User: Which surface of this bacterial protein-tyrosine-phosphatase does the minibinder cover?

Target: MLFLCTGNYYRSRFAEAYFRHLASERGLEWDADSSGLRPDPRNLGNLSVHTALECRRLSIAVDARPARVTSASDFRAASHVVAVKESEHRPLMRELFPDWEARVEYWEVHDLDIATPERTLAHLRTEVERLVERLESDGTSTSHP

Starting binder: GLSNISKEELKKLVKKAYELVEEGDYDEVKEVLREIARKIVGKGELDSPEAILETAEYLYDKIKKEVKDDEDFKHYGKLLKALMEVLAEVLKAQ

Reply: Binder helices 1 and 4 cover a target loop carrying Asp40, Arg42, Asn43 and Leu44, and a helix carrying Val49, His50 and Leu53. All structures and binding outcomes here are computed, not measured.

User: For the first trial, tell me what the swaps E71D, K81W and E89L do to affinity.

Reply: They lower predicted affinity, so the start remains the current lead. Binder Glu71's backbone hydrogen-bonds to target Arg42, Lys81 to target Leu112's backbone, and Glu89 touches target Leu53. The variant cannot be placed reliably, leaving the cause open.

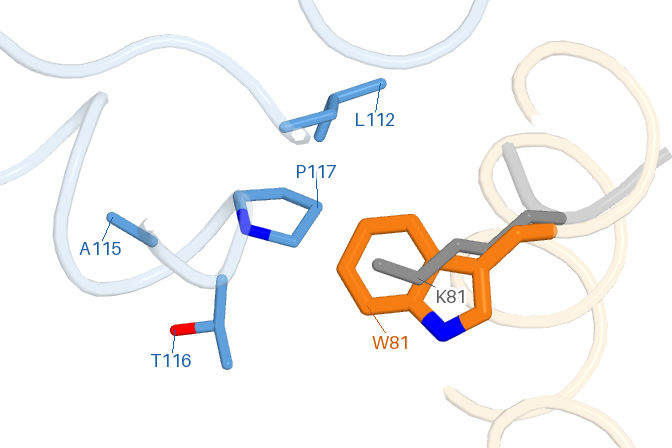
K81W near target Leu112 and Pro117, with the old side chain gray, the new orange and the target blue. Throughout, dashed lines are the polar contacts of just the one model drawn; only those that persist from model to model count as bonds in the text.

User: H75I with Y76L: keep or toss?

Reply: Toss; predicted binding worsens sharply. Binder His75 hydrogen-bonds to target Asp40 and Asn43, while binder Tyr76 grazes that loop. The new pose is uncertain, but isoleucine's side chain cannot make those bonds.

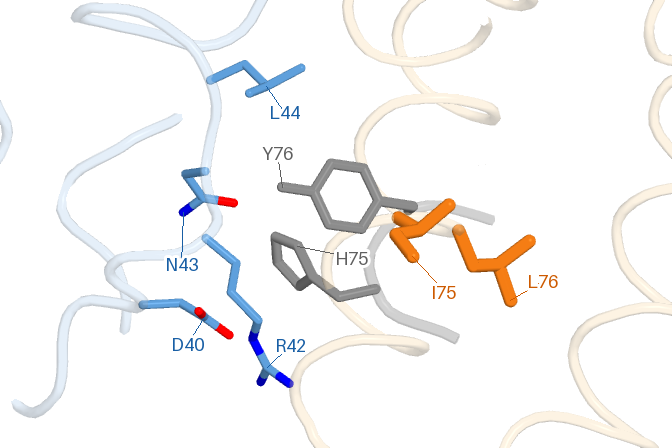
H75I and Y76L overlaid on the earlier pose, near target Asp40, Arg42, Asn43 and Leu44.

User: Claim: E23K with L83A beats the current lead. Agree or disagree?

Reply: Agree; it is predicted to bind far better and becomes the current lead. Binder position 23 has no stable contact either way, and 83 still only brushes target Val49. The benefit may be indirect: binder Val21 now meets target Val49, and binder Tyr26 hydrogen-bonds to target Arg56.

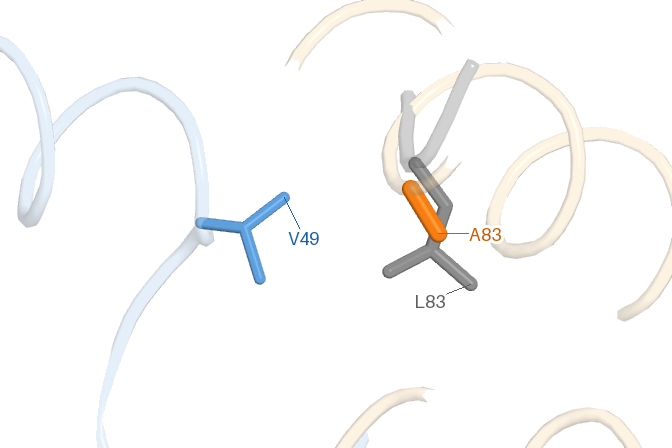
L83A beside target Val49.

User: What do D72A, H75N and E89D do to affinity?

Reply: They greatly lower predicted affinity. Binder Asp72 and Glu89 form salt bridges with target Arg42 and Arg57 respectively, and His75 bonds to target Asn43. No dependable pose emerges, but alanine removes a charge, and the other replacements may not reach their partners.

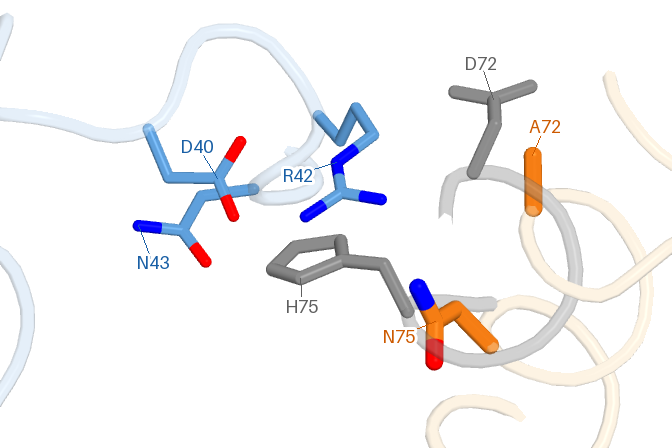
H75N and D72A near target Asp40, Arg42 and Asn43.

User: Y18F with D72N: keep or toss?

Reply: Toss; modelled binding is much worse. Binder Tyr18 rests against target Leu44 and Val49, and Asp72 pairs with target Arg42. The new contacts are unclear; losing the hydroxyl, the charge or both could matter.

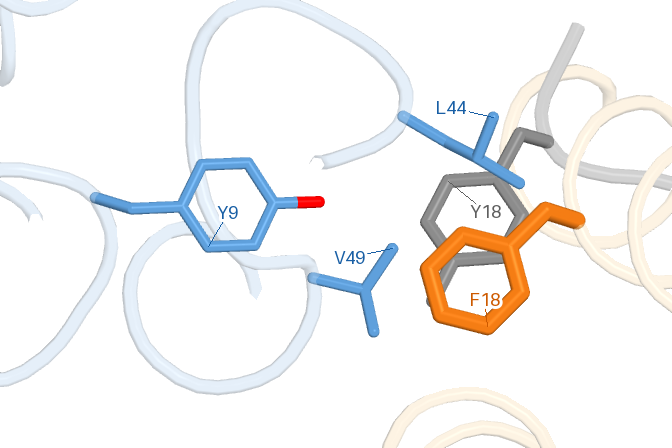
Y18F near target Tyr9, Leu44 and Val49.

User: Claim: K15E with L79Y binds better. Agree?

Reply: Disagree; it is predicted to bind far worse. Both positions keep touching target Leu44, and the tyrosine adds target Tyr9 and a hydrogen bond to Asn43. However, binder His75 trades that same Asn43 for target Arg42's backbone, and binder Asp72 and Tyr76 lose packing, suggesting a disturbed grip on the loop.

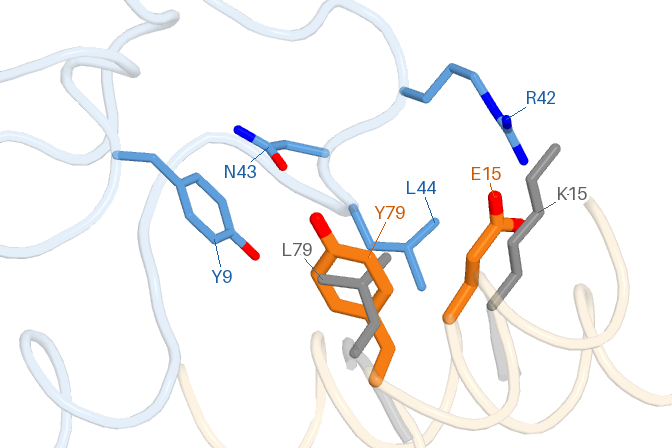
L79Y and K15E near target Tyr9, Arg42, Asn43 and Leu44.

User: Tell me what K15R, D72E and V86A do to affinity.

Reply: Computed affinity drops steeply. Binder Arg15 still touches target Leu44, but Glu72 meets target Arg42 without the salt bridge, despite keeping the charge. Binder Val86 spans target Val49, His50 and Leu53, whereas the smaller alanine reaches only Val49. Either loss could contribute.

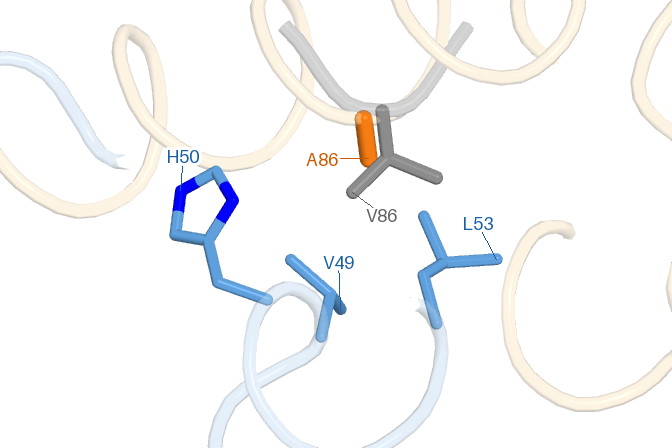
V86A facing target Val49, His50 and Leu53.

User: K64E, H75E and V86A: keep or toss?

Reply: Toss; expected binding is far weaker, with no trustworthy pose. Binder Lys64 has no lasting target contact. Replacing binder His75 with glutamate may repel target Asp40, while alanine again shrinks the side chain facing the target helix.

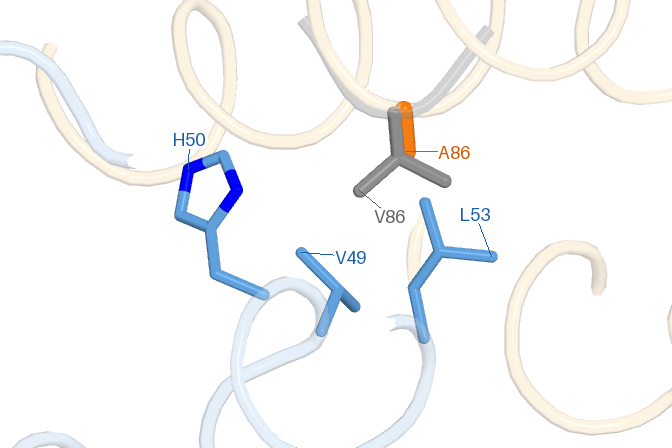
V86A overlaid on the earlier pose, near target Val49, His50 and Leu53.

User: Claim: V21K, A82L and V86I improve on the current lead. Agree?

Reply: Disagree; predicted binding is much poorer. Binder Val21 touches target Val49, Ala82 touches target His50, and Val86 touches both. All three side chains grow, so crowding is plausible, though the new arrangement is unresolved.

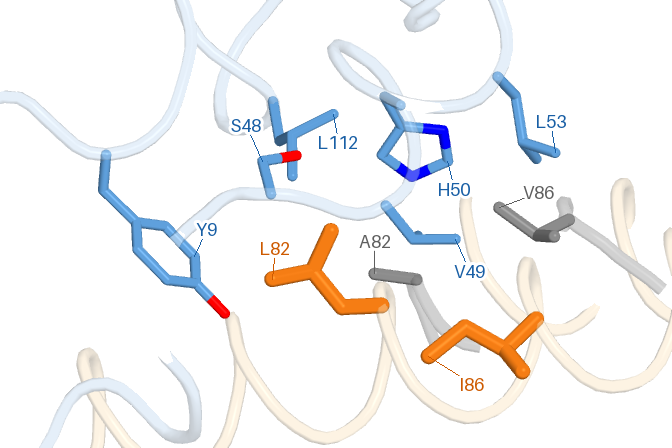
V86I and A82L near target Val49, His50, Leu53 and Leu112.

User: What do K68E, H75E and V86A do to affinity?

Reply: They lower it sharply in the prediction, leaving the pose doubtful. Binder Lys68, in a loop, has no regular target partner. This trial shares H75E and V86A with the K64E variant, casting suspicion on that pair without separating them.

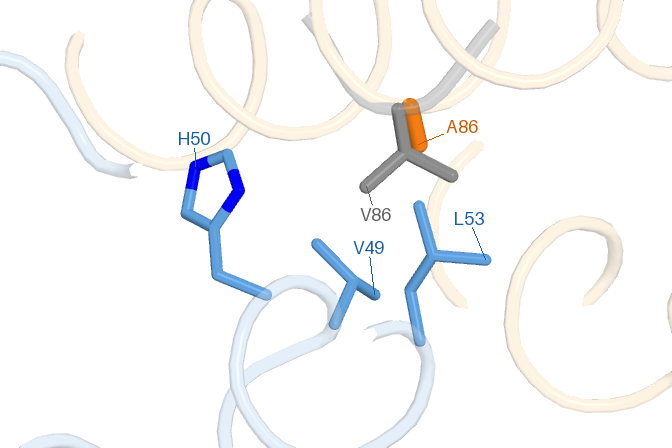
V86A placed on the earlier pose, beside target Val49, His50 and Leu53.

User: H75R with E89G: keep or toss?

Reply: Toss; modelled binding worsens greatly, and placement is uncertain. Arginine may fit poorly where binder His75 lies against positively charged target Arg42. Glycine gives up the salt bridge to target Arg57 and may loosen the binder's helix.

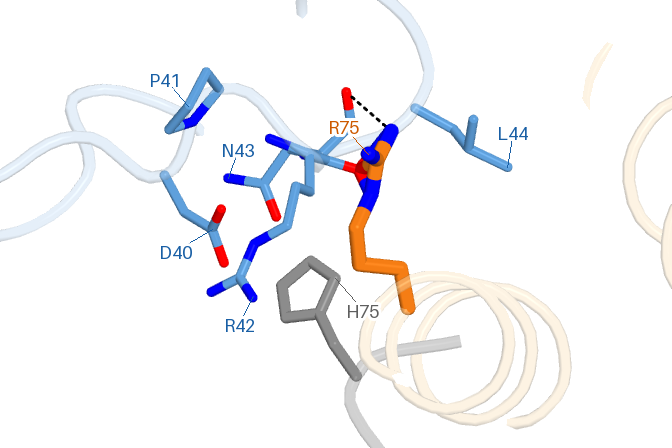
H75R near target Asp40, Arg42 and Asn43.

User: Claim: V21M with A83L is a better binder. Agree?

Reply: Agree; predicted binding improves, making this the current lead. The contacts do not explain why. Binder Met21 loses valine's steady contact with target Val49, which the restored Leu83 only skims. Binder Leu79 gains target Tyr9, but binder Tyr26 loses its bond to target Arg56.

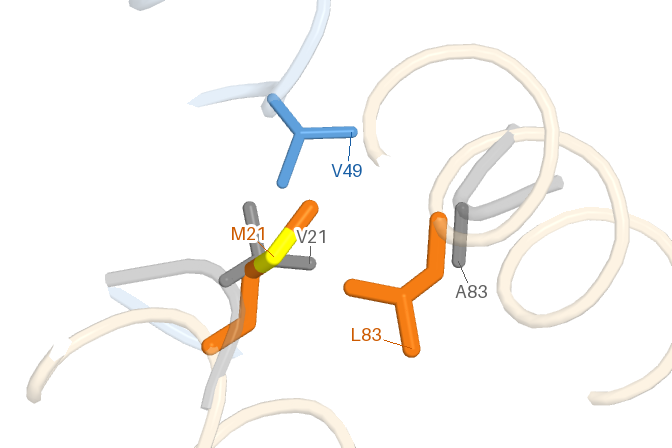
V21M and A83L around target Val49.

User: Tell me what A82E with L83A does to affinity.

Reply: It lowers predicted affinity greatly. Binder Ala82 sits against target His50, and Leu83 lightly touches target Val49. Without a credible pose for the variant, the reason is unclear.

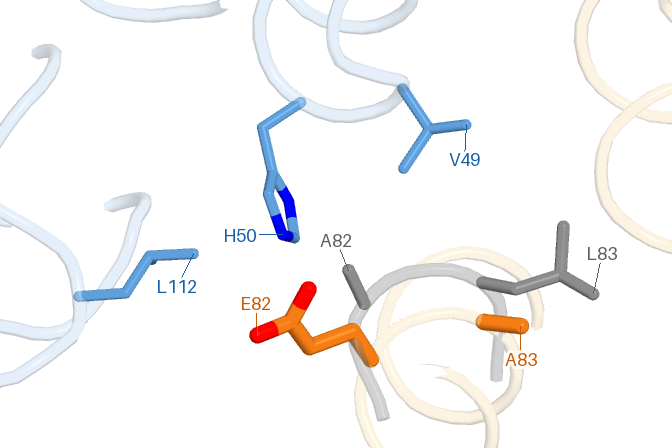
A82E and L83A near target Val49, His50 and Leu112.

User: V29A, A82E and L83A: keep or toss?

Reply: Keep; predicted binding improves, and this becomes the current lead. Binder Glu82 lies against target Leu112 instead of His50, while Ala83 stays marginal. Binder Lys11 and Val14 gain target Leu44 as Tyr18 shifts from it to target Tyr9. Only V29A separates this trial from the previous one, so it makes the difference in this background. It sits in binder helix 2 without steady target contact, so it may act through internal packing.

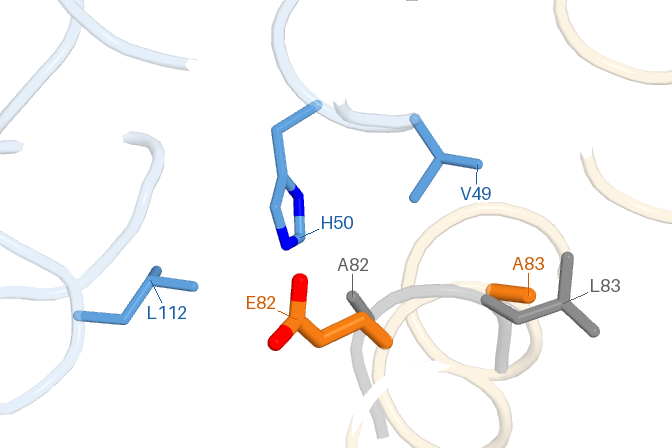
A82E and L83A beside target Val49, His50 and Leu112.

User: Claim: E22L with A83L beats the current lead. Agree?

Reply: Disagree; computed binding is far worse. Binder Glu22 hydrogen-bonds to target Asn46; leucine loses that bond while still touching target Leu47. Binder Leu83 now presses on target Val49, and binder Lys11 and Val14 leave target Leu44. The lost bond or a shifted helix 1 may be responsible.

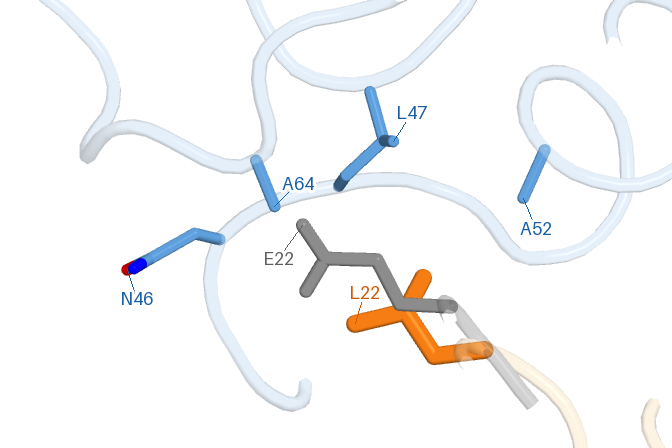
E22L near target Asn46, Leu47, Ala52 and Ala64.

User: What do I52F, Y76L and V86A do to affinity?

Reply: Expected affinity falls heavily. Binder Ile52, in helix 3, lacks stable target contact, but Tyr76 rests on target Arg42 and Leu44, and Val86 on the target helix. Smaller side chains could weaken both patches, though no reliable pose confirms it.

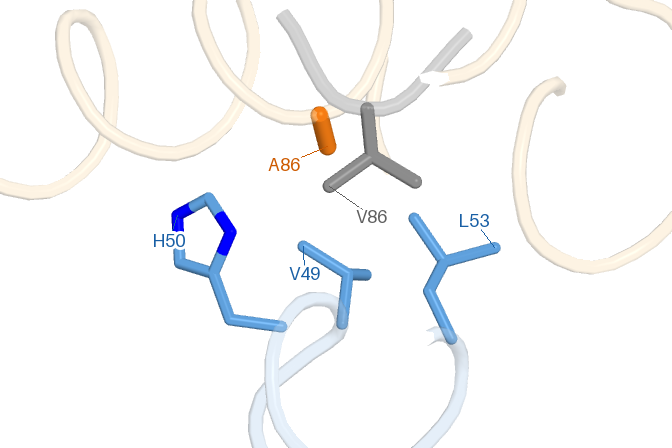
V86A near target Val49, His50 and Leu53.

User: H75I with A83F: keep or toss?

Reply: Toss; predicted binding is much weaker, and the geometry unsettled. Isoleucine cannot reproduce binder His75's bond to target Asn43, and phenylalanine may be too bulky where alanine just grazes target Val49.

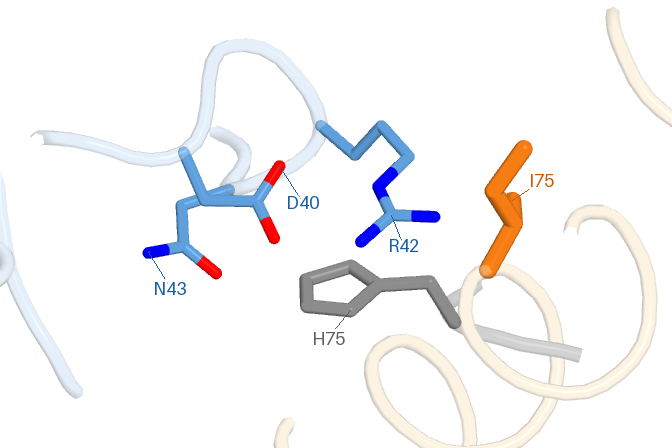
H75I overlaid on the earlier pose, near target Asp40, Arg42 and Asn43.

User: Claim: Y26F with A83Q binds better. Agree?

Reply: Disagree; modelled binding is far worse. Binder position 26 only brushes target Arg56 with either ring, while Gln83 sits more firmly on target Val49 than alanine does. Binder Tyr18 gains hydrogen bonds to the target backbone, but binder Lys11 and Lys15 lose target Leu44, suggesting an unfavorable rearrangement.

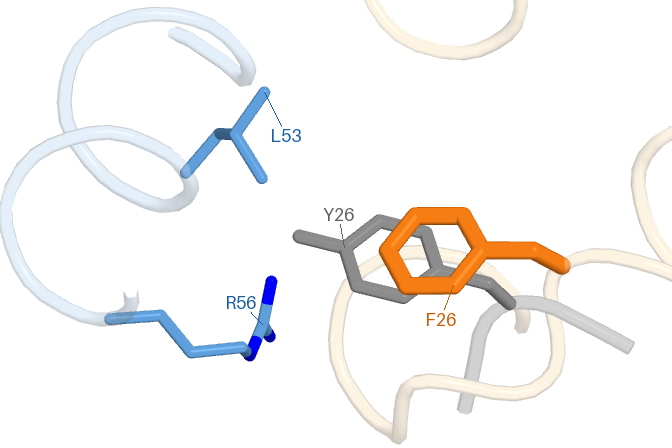
Y26F near target Leu53 and Arg56.

User: Which design ranks best overall?

Reply: The one carrying V21M, E23K, V29A, A82E and L83A. It has a confidently modelled interface and is predicted to bind far better than the start.

Its sequence: GLSNISKEELKKLVKKAYELMEKGDYDEAKEVLREIARKIVGKGELDSPEAILETAEYLYDKIKKEVKDDEDFKHYGKLLKEAMEVLAEVLKAQ

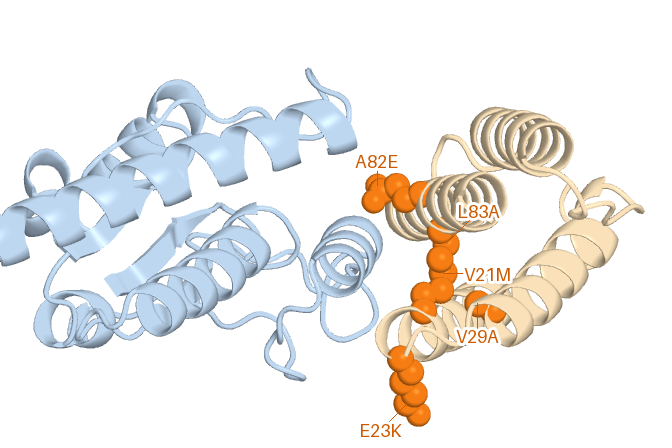
The whole complex, target pale blue and binder pale orange, with side chains that differ from the start as orange spheres.

User: What does this target want from a binder?

Reply: At the target loop, the predictions favor a short acid, binder Asp72, against target Arg42, and a hydrogen-bonding ring, binder His75, against target Asn43. Binder Tyr76, Leu79 and helix 1 supply nonpolar surface around target Leu44, while polar binder Glu22 bonds to target Asn46.

At the target helix, they favor compact, hydrophobic binder Val86 across target Val49, His50 and Leu53, flanked by binder Tyr18, Met21 and Val90. Binder Glu82 with Ala83 is favored only alongside Ala29.

They disfavor variants that replace binder Asp72 or His75, resize Val86, enlarge Leu79 or make position 22 nonpolar. Those swaps all come with others, so each warning is an inference.